Engineer: The target is an NmrA-like domain-containing protein: MSNLLVTGANGKLGRHVVSLLLEAGKDHIIAASRDTAKLADLAAKGSETRRVDFDDAGSLAEAFKGVDRVLIISTDAHGLGQRLTQHKAAVQAAAEAGTEIVYTSMTKPETSAVIFAPDHAGTEQAILDSGAPYTILRNAWYQENLFMNLPAAFASGTLYTSAGDGKLSHVSRADAARAAAAALSKPAANQTLTITGPELLTTQQIADLASEIVGKPLAVVNLSDEQLAGGMKAAGVPEAIVPMLVSFDTNTREGGFDILTHDVEALTGRKPEALRVFLEANKAAF

The starting minibinder is: MTKEQIEANKQTLRDFKDELSDDFQEIKDLLQNLIDMPDGTEEQRLKAAFAMQQISPLEQVIFDM

A model of the two together, with the target as the first chain:
């Protein structure tokens, strides 16, 4: 009965959200991206498509006509000012259209060591300042990131980090998509929620669990931030991205990802998937 | 880091990300081939595995964050 628009519908999260909403069969679903030709498969499943270009205010105004709620998936522009400018344009267009806002943020963006966290904090503030009804979803790291991390770590026998004893609450991308779809399916409650998995684990605990399930040895080596950065450079990681990569471990060590909520269950009626379940289901990939 | 260094890093990330999605998949494939290469040196294999570990967060940053 509602008109629901998903930005970033060509991305992994956006595609999953659109698919969940189409499967529910309750609302009119609009998949949006910069290039709607890439959305033909979603259109074949019953989605309307619209062009959204965050650098084109006219496209935002046109796309949001008649839209009851929009999911603004954060854009892939990570520089200071550009991402925030893009998000502010979408927030303005939604407010002018009378559209309610669901926004994908990150954990604790006001105090995070992650170098792009200020863009998320600024977007959250712009949403609050707009007066539009909203739901802000602060996503934790996805369990699916381990598909790349763990096989490489097992190949060397060692997982390198500067996260120390910092804790993480990895959430599956599927659970993040379910939370976003649930928030989009209901009138906004003017909430800021944090989308986490069901447990807090240190890097050592994650490695121990992975080693148990996969059946291969895995040591954790904790480095300083400076040692980690030096190792990245020596291994050929482009120097330009090294500070960002290190900032994720800095944030973990400083407690910036040390948060556990029940917000997935509160939104979806379903408990988030435990890391053990994810690892068992995917152990052949490790 | 200074405010000027933070700003320079963010500009570099914007430039990198604009070209990154296809390049990132190619980089992943190259690193995986080096890890799996039967005639590679152990040093080269370990460096490729280390690099693969360290860039893994880019998957979420590029596509979902």
């Amino acid at each position: 009965m509602s008109n629901l628009l998903v930005t970033g519908a060509n991305g992994k999260l956006g595609r999953h959200v659109v698919s969940l909403l189409l499967e529910a069969g309750k609302d009119h679903i609009i998949a949006a991206s910069r290039d709607t030709a890439k959305l033909a498969d979603l259109a074949a499943k019953g989605s309307e498509t619209r062009r959204v270009d965050f650098d084109d205010a006219g496209s935002l105004a046109e796309a949001f006509k008649g839209v009851d709620r929009v999911l603004i998936i954060s854009t892939d522009a990570h520089g200071l000012g550009q991402r925030l400018t893009q998000h502010k344009a979408a927030v303005q267009a939604a407010a002018e259209a009378g559209t309610e806002i669901v926004y994908t943020s990150m954990t604790k963006p006001e105090t995070s060591a992650v170098i792009f966290a200020p863009d998320h904090a600024g977007t959250e503030q712009a949403i609050l300042d707009s007066g539009a009804p909203y739901t802000i979803l602060r996503n934790a790291w996805y369990q699916e990131n381990l598909f790349m991390n763990l096989p490489a770590a097992f190949a060397s026998g060692t997982l390198y980090t500067s996260a120390g004893d910092g804790k993480l609450s990895h959430v599956s991308r599927a659970d993040a998509a379910r939370a976003a779809a649930a928030a989009l399916s209901k009138p906004a409650a003017n909430q800021t929620l944090t989308i986490t998995g069901p447990e807090l684990l240190t890097t050592q605990q994650i490695a121990d669990l992975a080693s148990e399930i996969v059946g291969k040895p895995l040591a954790v080596v904790n480095l300083s931030d400076e040692q980690l950065a030096g190792g990245m450079k020596a291994a050929g990681v482009p120097e330009a991205i090294v500070p960002m990569l290190v900032s994720f471990d800095t944030n973990t060590r400083e407690g910036g990802f040390d948060i556990l909520t029940h917000d997935v269950e509160a939104l979806t009626g379903r408990k988030p998937e435990a890391l053990r379940v994810f690892l068992e289901a995917n152990k052949a990939a490790f | 880091m200074t405010k000027e260094q933070i700003e320079a890093n963010k500009q570099t990330l914007r430039d990198f990300k604009d070209e990154l999605s296809d390049d990132f998949q190619e980089i992943k494939d190259l690193l995986q081939n080096l890890i799996d290469m039967p005639d590679g040196t152990e040093e080269q294999r370990l460096k490729a595995a280390f690099a693969m570990q360290q860039i893994s967060p880019l998957e979420q940053v590029i596509f979902d964050m």

Analyst: Every structure here is a computer model, and every binding outcome is a prediction rather than a measurement.

Engineer: Is binding diminished when the binder carries L46F and F50L?

Analyst: Yes, predicted binding is diminished. In the binder's third helix, L46 rests on target S156, and F50 lies against target Y160, L228, G231, M232 and A235. The variant has no reliable docked position. Leucine may underfill that largely hydrophobic patch, but either swap could be responsible. The start remains the reference.

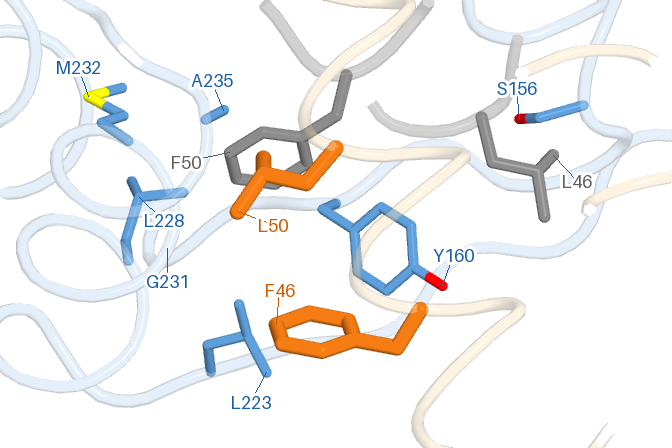
L46F and F50L near target S156, Y160 and M232, with old side chains gray, new ones orange and target residues blue. Only one of the repeated predictions is pictured each time, with dashes for its possible hydrogen bonds; the text follows the consensus of the predictions, so the two can differ.

Engineer: Could F24Y with E59L cost the binder some grip?

Analyst: No, the modeled grip tightens. Binder loop residue 24 leaves target M148 for D76 and H78, hydrogen-bonding to D76, plausibly through its new hydroxyl. Binder 59 trades a salt bridge with target K12 for contact with M148. The binder also repositions, so credit is unclear. This pair enters the reference.

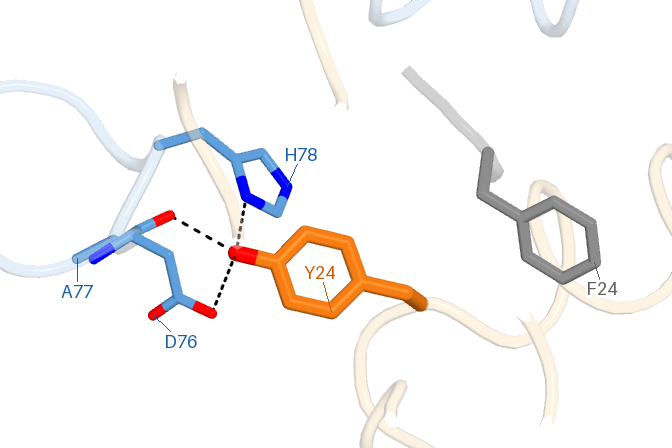
F24Y near target D76 and H78, with the old binder overlaid on the new pose.

Engineer: Identify the impact of R45N.

Analyst: Predicted binding strength is essentially unaffected. Neither residue at this third-helix position keeps contact with the target, which probably makes the charge dispensable. We keep R45.

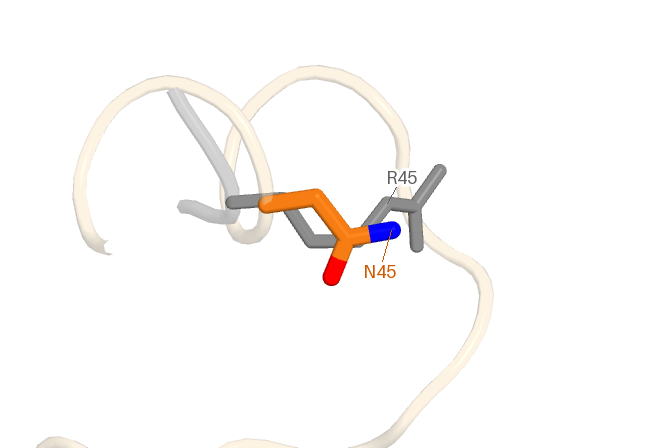
R45N, with no target residue close enough to draw.

Engineer: Before I put D36E on the order sheet, does it hurt binding?

Analyst: No, it's predicted to be about neutral. The swap lengthens an acidic side chain in the second helix, but neither version engages the target. D36 stays.

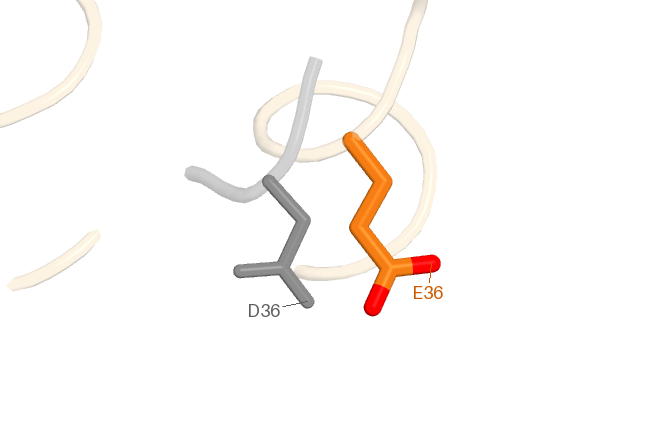
D36E, with no target residue within drawing range.

Engineer: What's the likely effect of F50R with I55L?

Analyst: Likely a large loss in binding, with no dependable pose. Arginine brings charge to the hydrophobic patch F50 covers, while leucine reshapes the binder's contact with target M148. I suspect the charge, though the swaps aren't separated. Both are dropped.

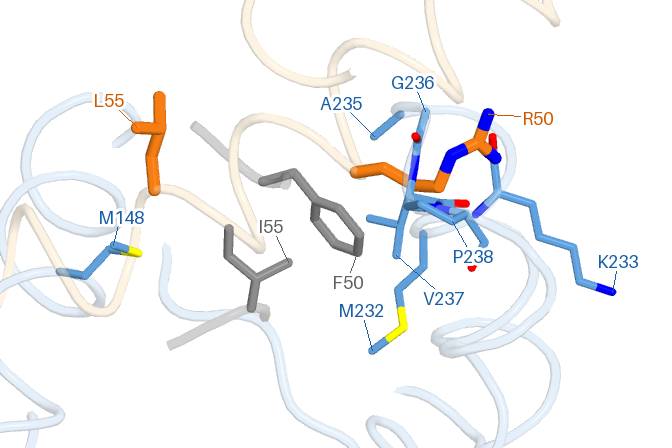
F50R and I55L overlaid on the earlier pose, near target M148, M232 and V237.

Engineer: Report the expected outcome of I27G with A51L.

Analyst: Likely severely impaired relative to the reference, and the docking becomes uncertain. Binder I27 only grazes target I241, as A51 does A235 and V237. Glycine could destabilize the second helix, and leucine could crowd a gap suited to alanine. Neither is kept.

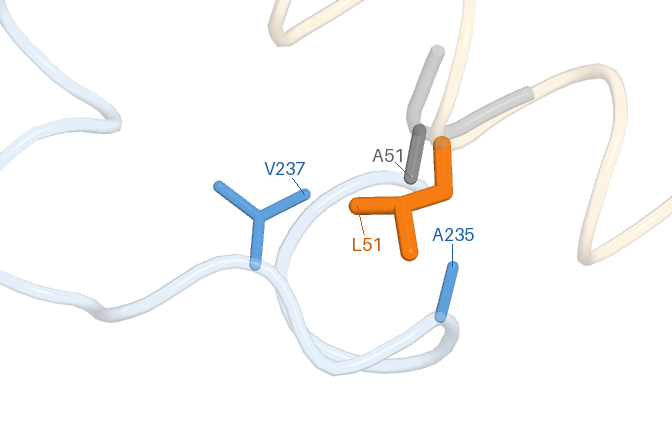
A51L beside target A235 and V237.

Engineer: Is binding diminished in the L30F, K47A variant?

Analyst: Yes, greatly, by prediction. Second-helix L30 sits against the target's V237 and P238 loop, while K47 skims target A234 and A235. The variant finds no convincing placement. The ring may be too bulky, or losing lysine may matter. The reference stands.

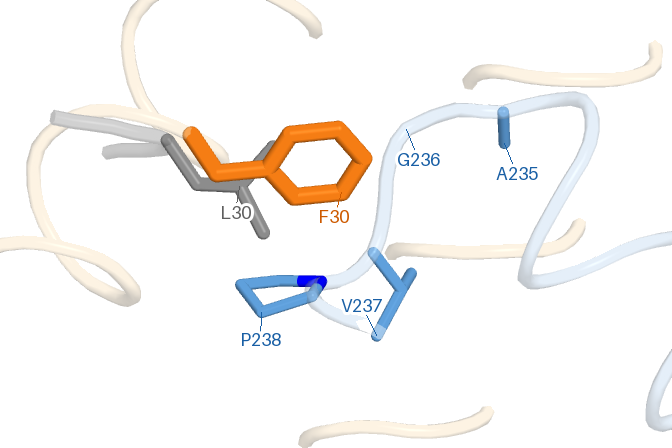
L30F beside target V237 and P238.

Engineer: Could N33L loosen the grip?

Analyst: No, the predicted grip tightens. Binder N33, in the second helix, has no lasting partner, whereas leucine brushes target G236 and P238. The contact is light, but a nonpolar side chain plausibly suits that loop, and leucine favors helices. L33 joins the reference.

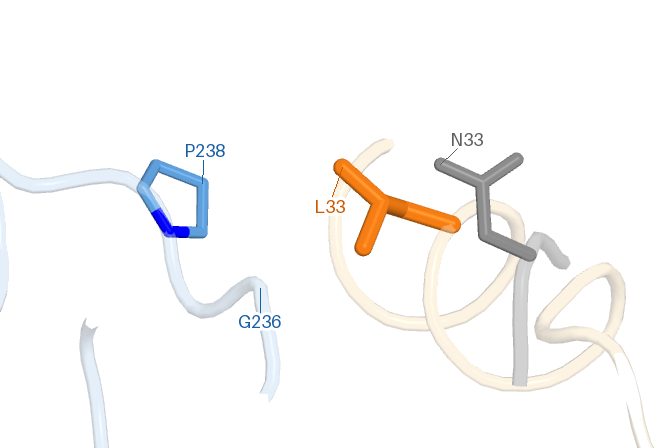
N33L near target G236 and P238, with the old binder overlaid on the new pose.

Engineer: Identify the impact of N9L with L59E.

Analyst: Predicted binding strength decreases sharply. First-helix residue 9 loses its contact with target P151. E59 regains the K12 salt bridge in place of touching M148, but the binder shifts, separating its L30 from target P238 and its I55 from M148. Either swap might drive that, and neither carries forward.

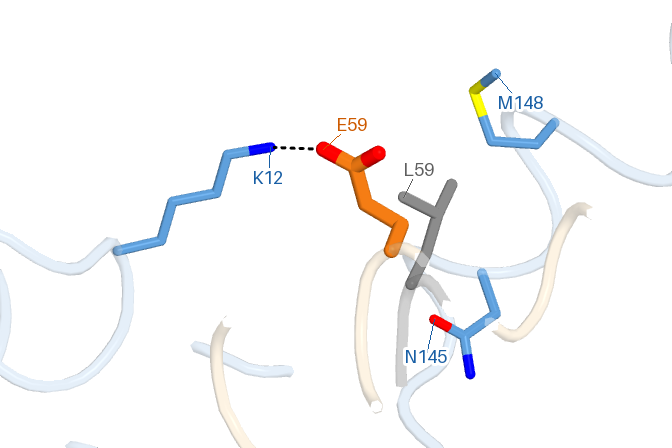
L59E among target K12, N145 and M148.

Engineer: Before I order M52D with P57L, does the pair hurt binding?

Analyst: Yes, predicted binding suffers badly, and no trustworthy pose emerges. Binder M52 lightly meets target M148 and A152, nonpolar company for an aspartate. P57 nestles against target W141, L245 and F248, where leucine may fit differently. Blame can't be divided, and both are discarded.

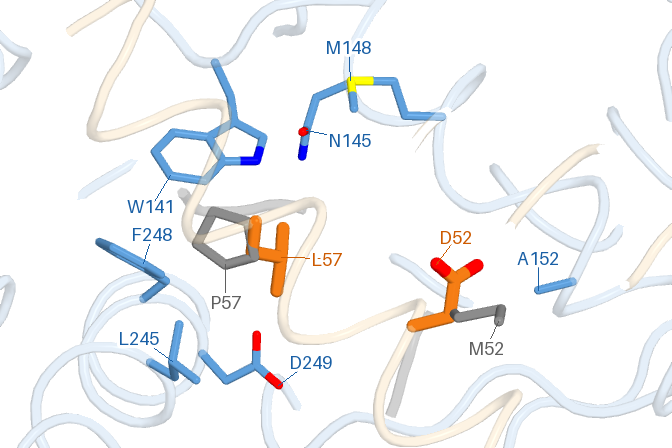
M52D and P57L near target W141, M148, A152 and F248.

Engineer: What's the likely effect of I55T with P57A?

Analyst: Likely a large loss, with the binder's placement unresolved. Threonine puts a polar group where I55 meets target M148, and alanine offers less surface to target W141, L245 and F248. Both could weaken hydrophobic packing. The reference is unchanged.

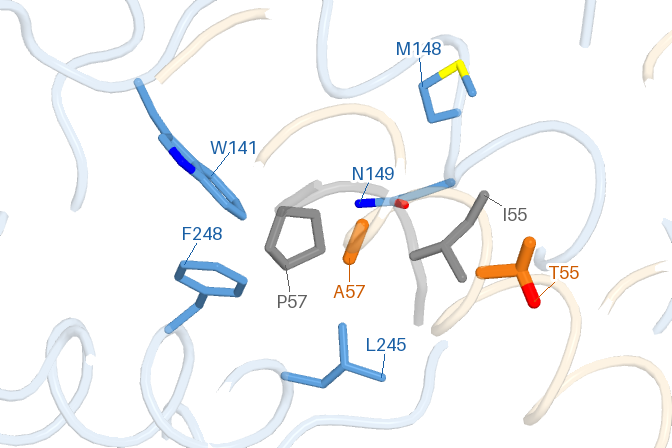
I55T and P57A near target M148, W141 and F248.

Engineer: Report the expected outcome of F16L with L31M.

Analyst: Likely far weaker than the reference. First-helix F16 leans on target F147 and M148, and second-helix L31 just reaches M148. Neither replacement holds a target contact, and the binder moves, taking I55 off M148 too. Uncovering that methionine may be the cost. We keep neither swap.

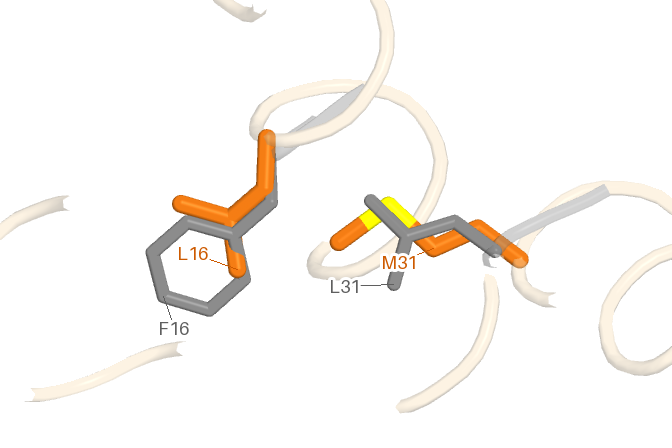
F16L and L31M, with the old binder overlaid on the new pose and no target residue near enough to draw.

Engineer: Is binding diminished with P38F and L59E?

Analyst: No, predicted binding is greatly enhanced, making this the reference. E59 again exchanges M148 for the K12 salt bridge. Binder N9 gains a hydrogen bond to target A152's backbone, T12 meets target M148, and L33 settles against G236. Second-helix position 38 has no persistent target contact before or after, so any effect there is presumably indirect. L59E also appears in the unfavorable N9L trial, so the salt bridge alone can't explain this.

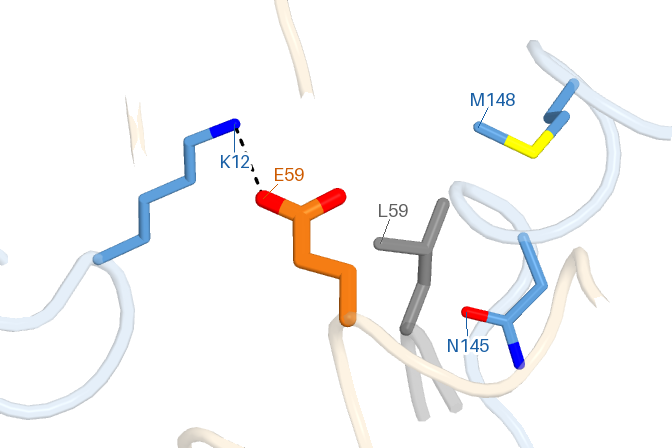
L59E beside target K12, N145 and M148.

Engineer: Could F16M cost some grip?

Analyst: No, the modeled grip stays about as before. Methionine keeps the contact with target M148, suggesting that a long, flexible nonpolar chain can stand in for the ring. F16 remains.

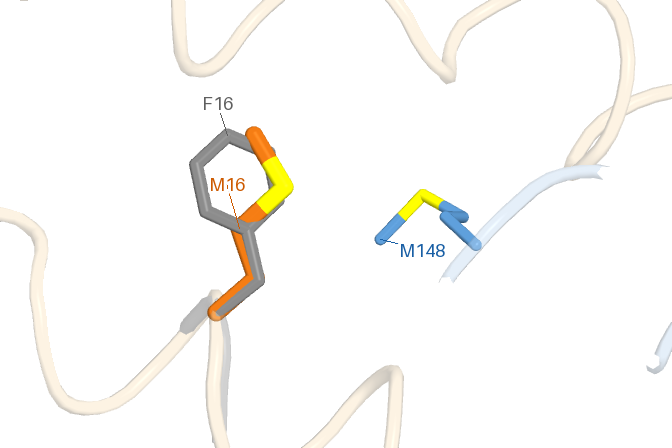
F16M against target M148.

Engineer: Identify the impact of Q60H with V61W.

Analyst: Predicted binding strength decreases. Near the end of the third helix, histidine keeps Q60's hydrogen bond to target N145 but loses those to the backbone of A140 and Y142. Tryptophan abandons valine's pocket of target F116, W141 and F248 for D76 and H78, probably because it is too large. Either could hurt, and neither is adopted.

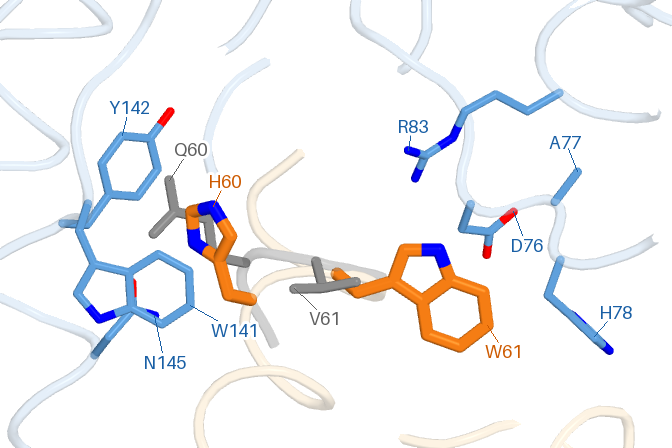
Q60H and V61W near target D76, H78, W141, Y142 and N145.

Engineer: Before I order Y24F with E59K, does that hurt binding?

Analyst: No, it's essentially neutral in the prediction. F24 still touches target D76 without the hydrogen bond, and K59 replaces the salt bridge with a like charge beside target K12. The contacts don't explain this tolerance, but it suggests neither polar interaction is essential. The reference holds.

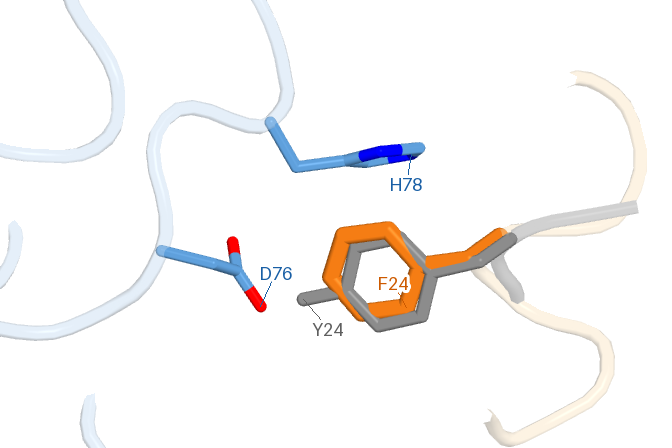
Y24F beside target D76 and H78.

Engineer: What's the likely effect of P57F?

Analyst: Likely no real change. Phenylalanine meets target W141 and F248 just as proline does, so this aromatic surface seems to accept either ring. The earlier losses involving position 57 therefore don't show that proline is required. P57 stays.

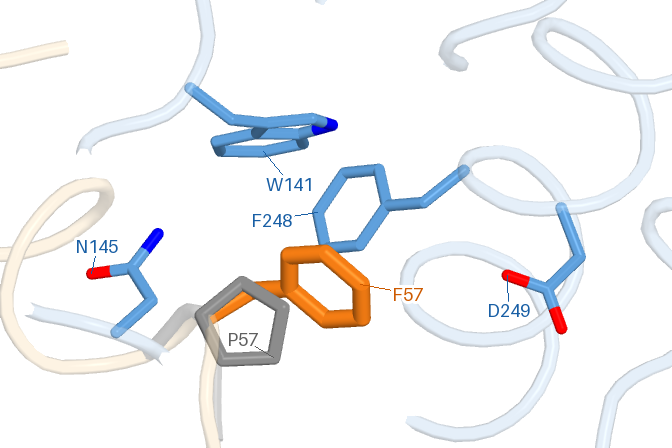
P57F beside target W141 and F248.

Engineer: Which design is best overall?

Analyst: The one from the P38F, L59E trial, predicted to bind far better than the start. It carries F24Y, N33L and P38F, with the original E59 restored: MTKEQIEANKQTLRDFKDELSDDYQEIKDLLQLLIDMFDGTEEQRLKAAFAMQQISPLEQVIFDM

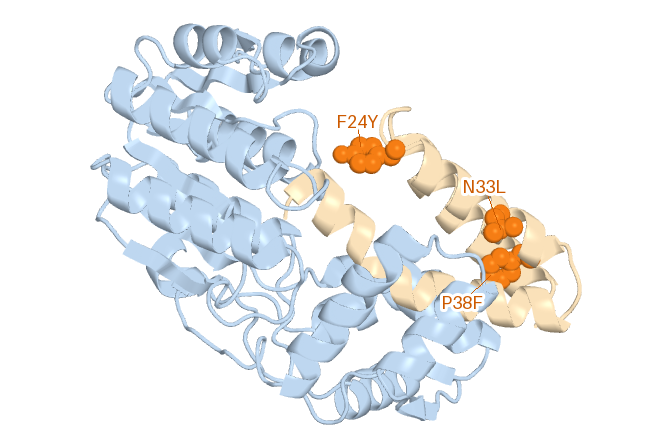
The final complex, with the target pale blue, the binder pale orange and side chains differing from the start as orange spheres.

Engineer: What does this target want from a binder?

Analyst: The predictions favor an interface carried by the binder's third helix. That means aromatic F50 against target Y160, L228 and M232, nonpolar M52 and I55 at target M148, proline or phenylalanine at 57, and compact V61 beside target W141 and F248. Glutamines at binder 53, 54 and 60 supply hydrogen bonds to the target's backbone.

Around that, they favor phenylalanine or methionine at binder 16, leucines at 30 and 33 along the target's G236 to P238 loop, and N9 by target P151 and A152. F38 belongs to the best design, though its role is unexplained. Binder 24 accepts either aromatic residue tried, and the charge at 59 appears negotiable.

They disfavor charge or polarity at 50, 52 and 55, extra bulk at 30, 51 and 61, and glycine at 27. Those warnings come from paired swaps, so each individual one remains an inference.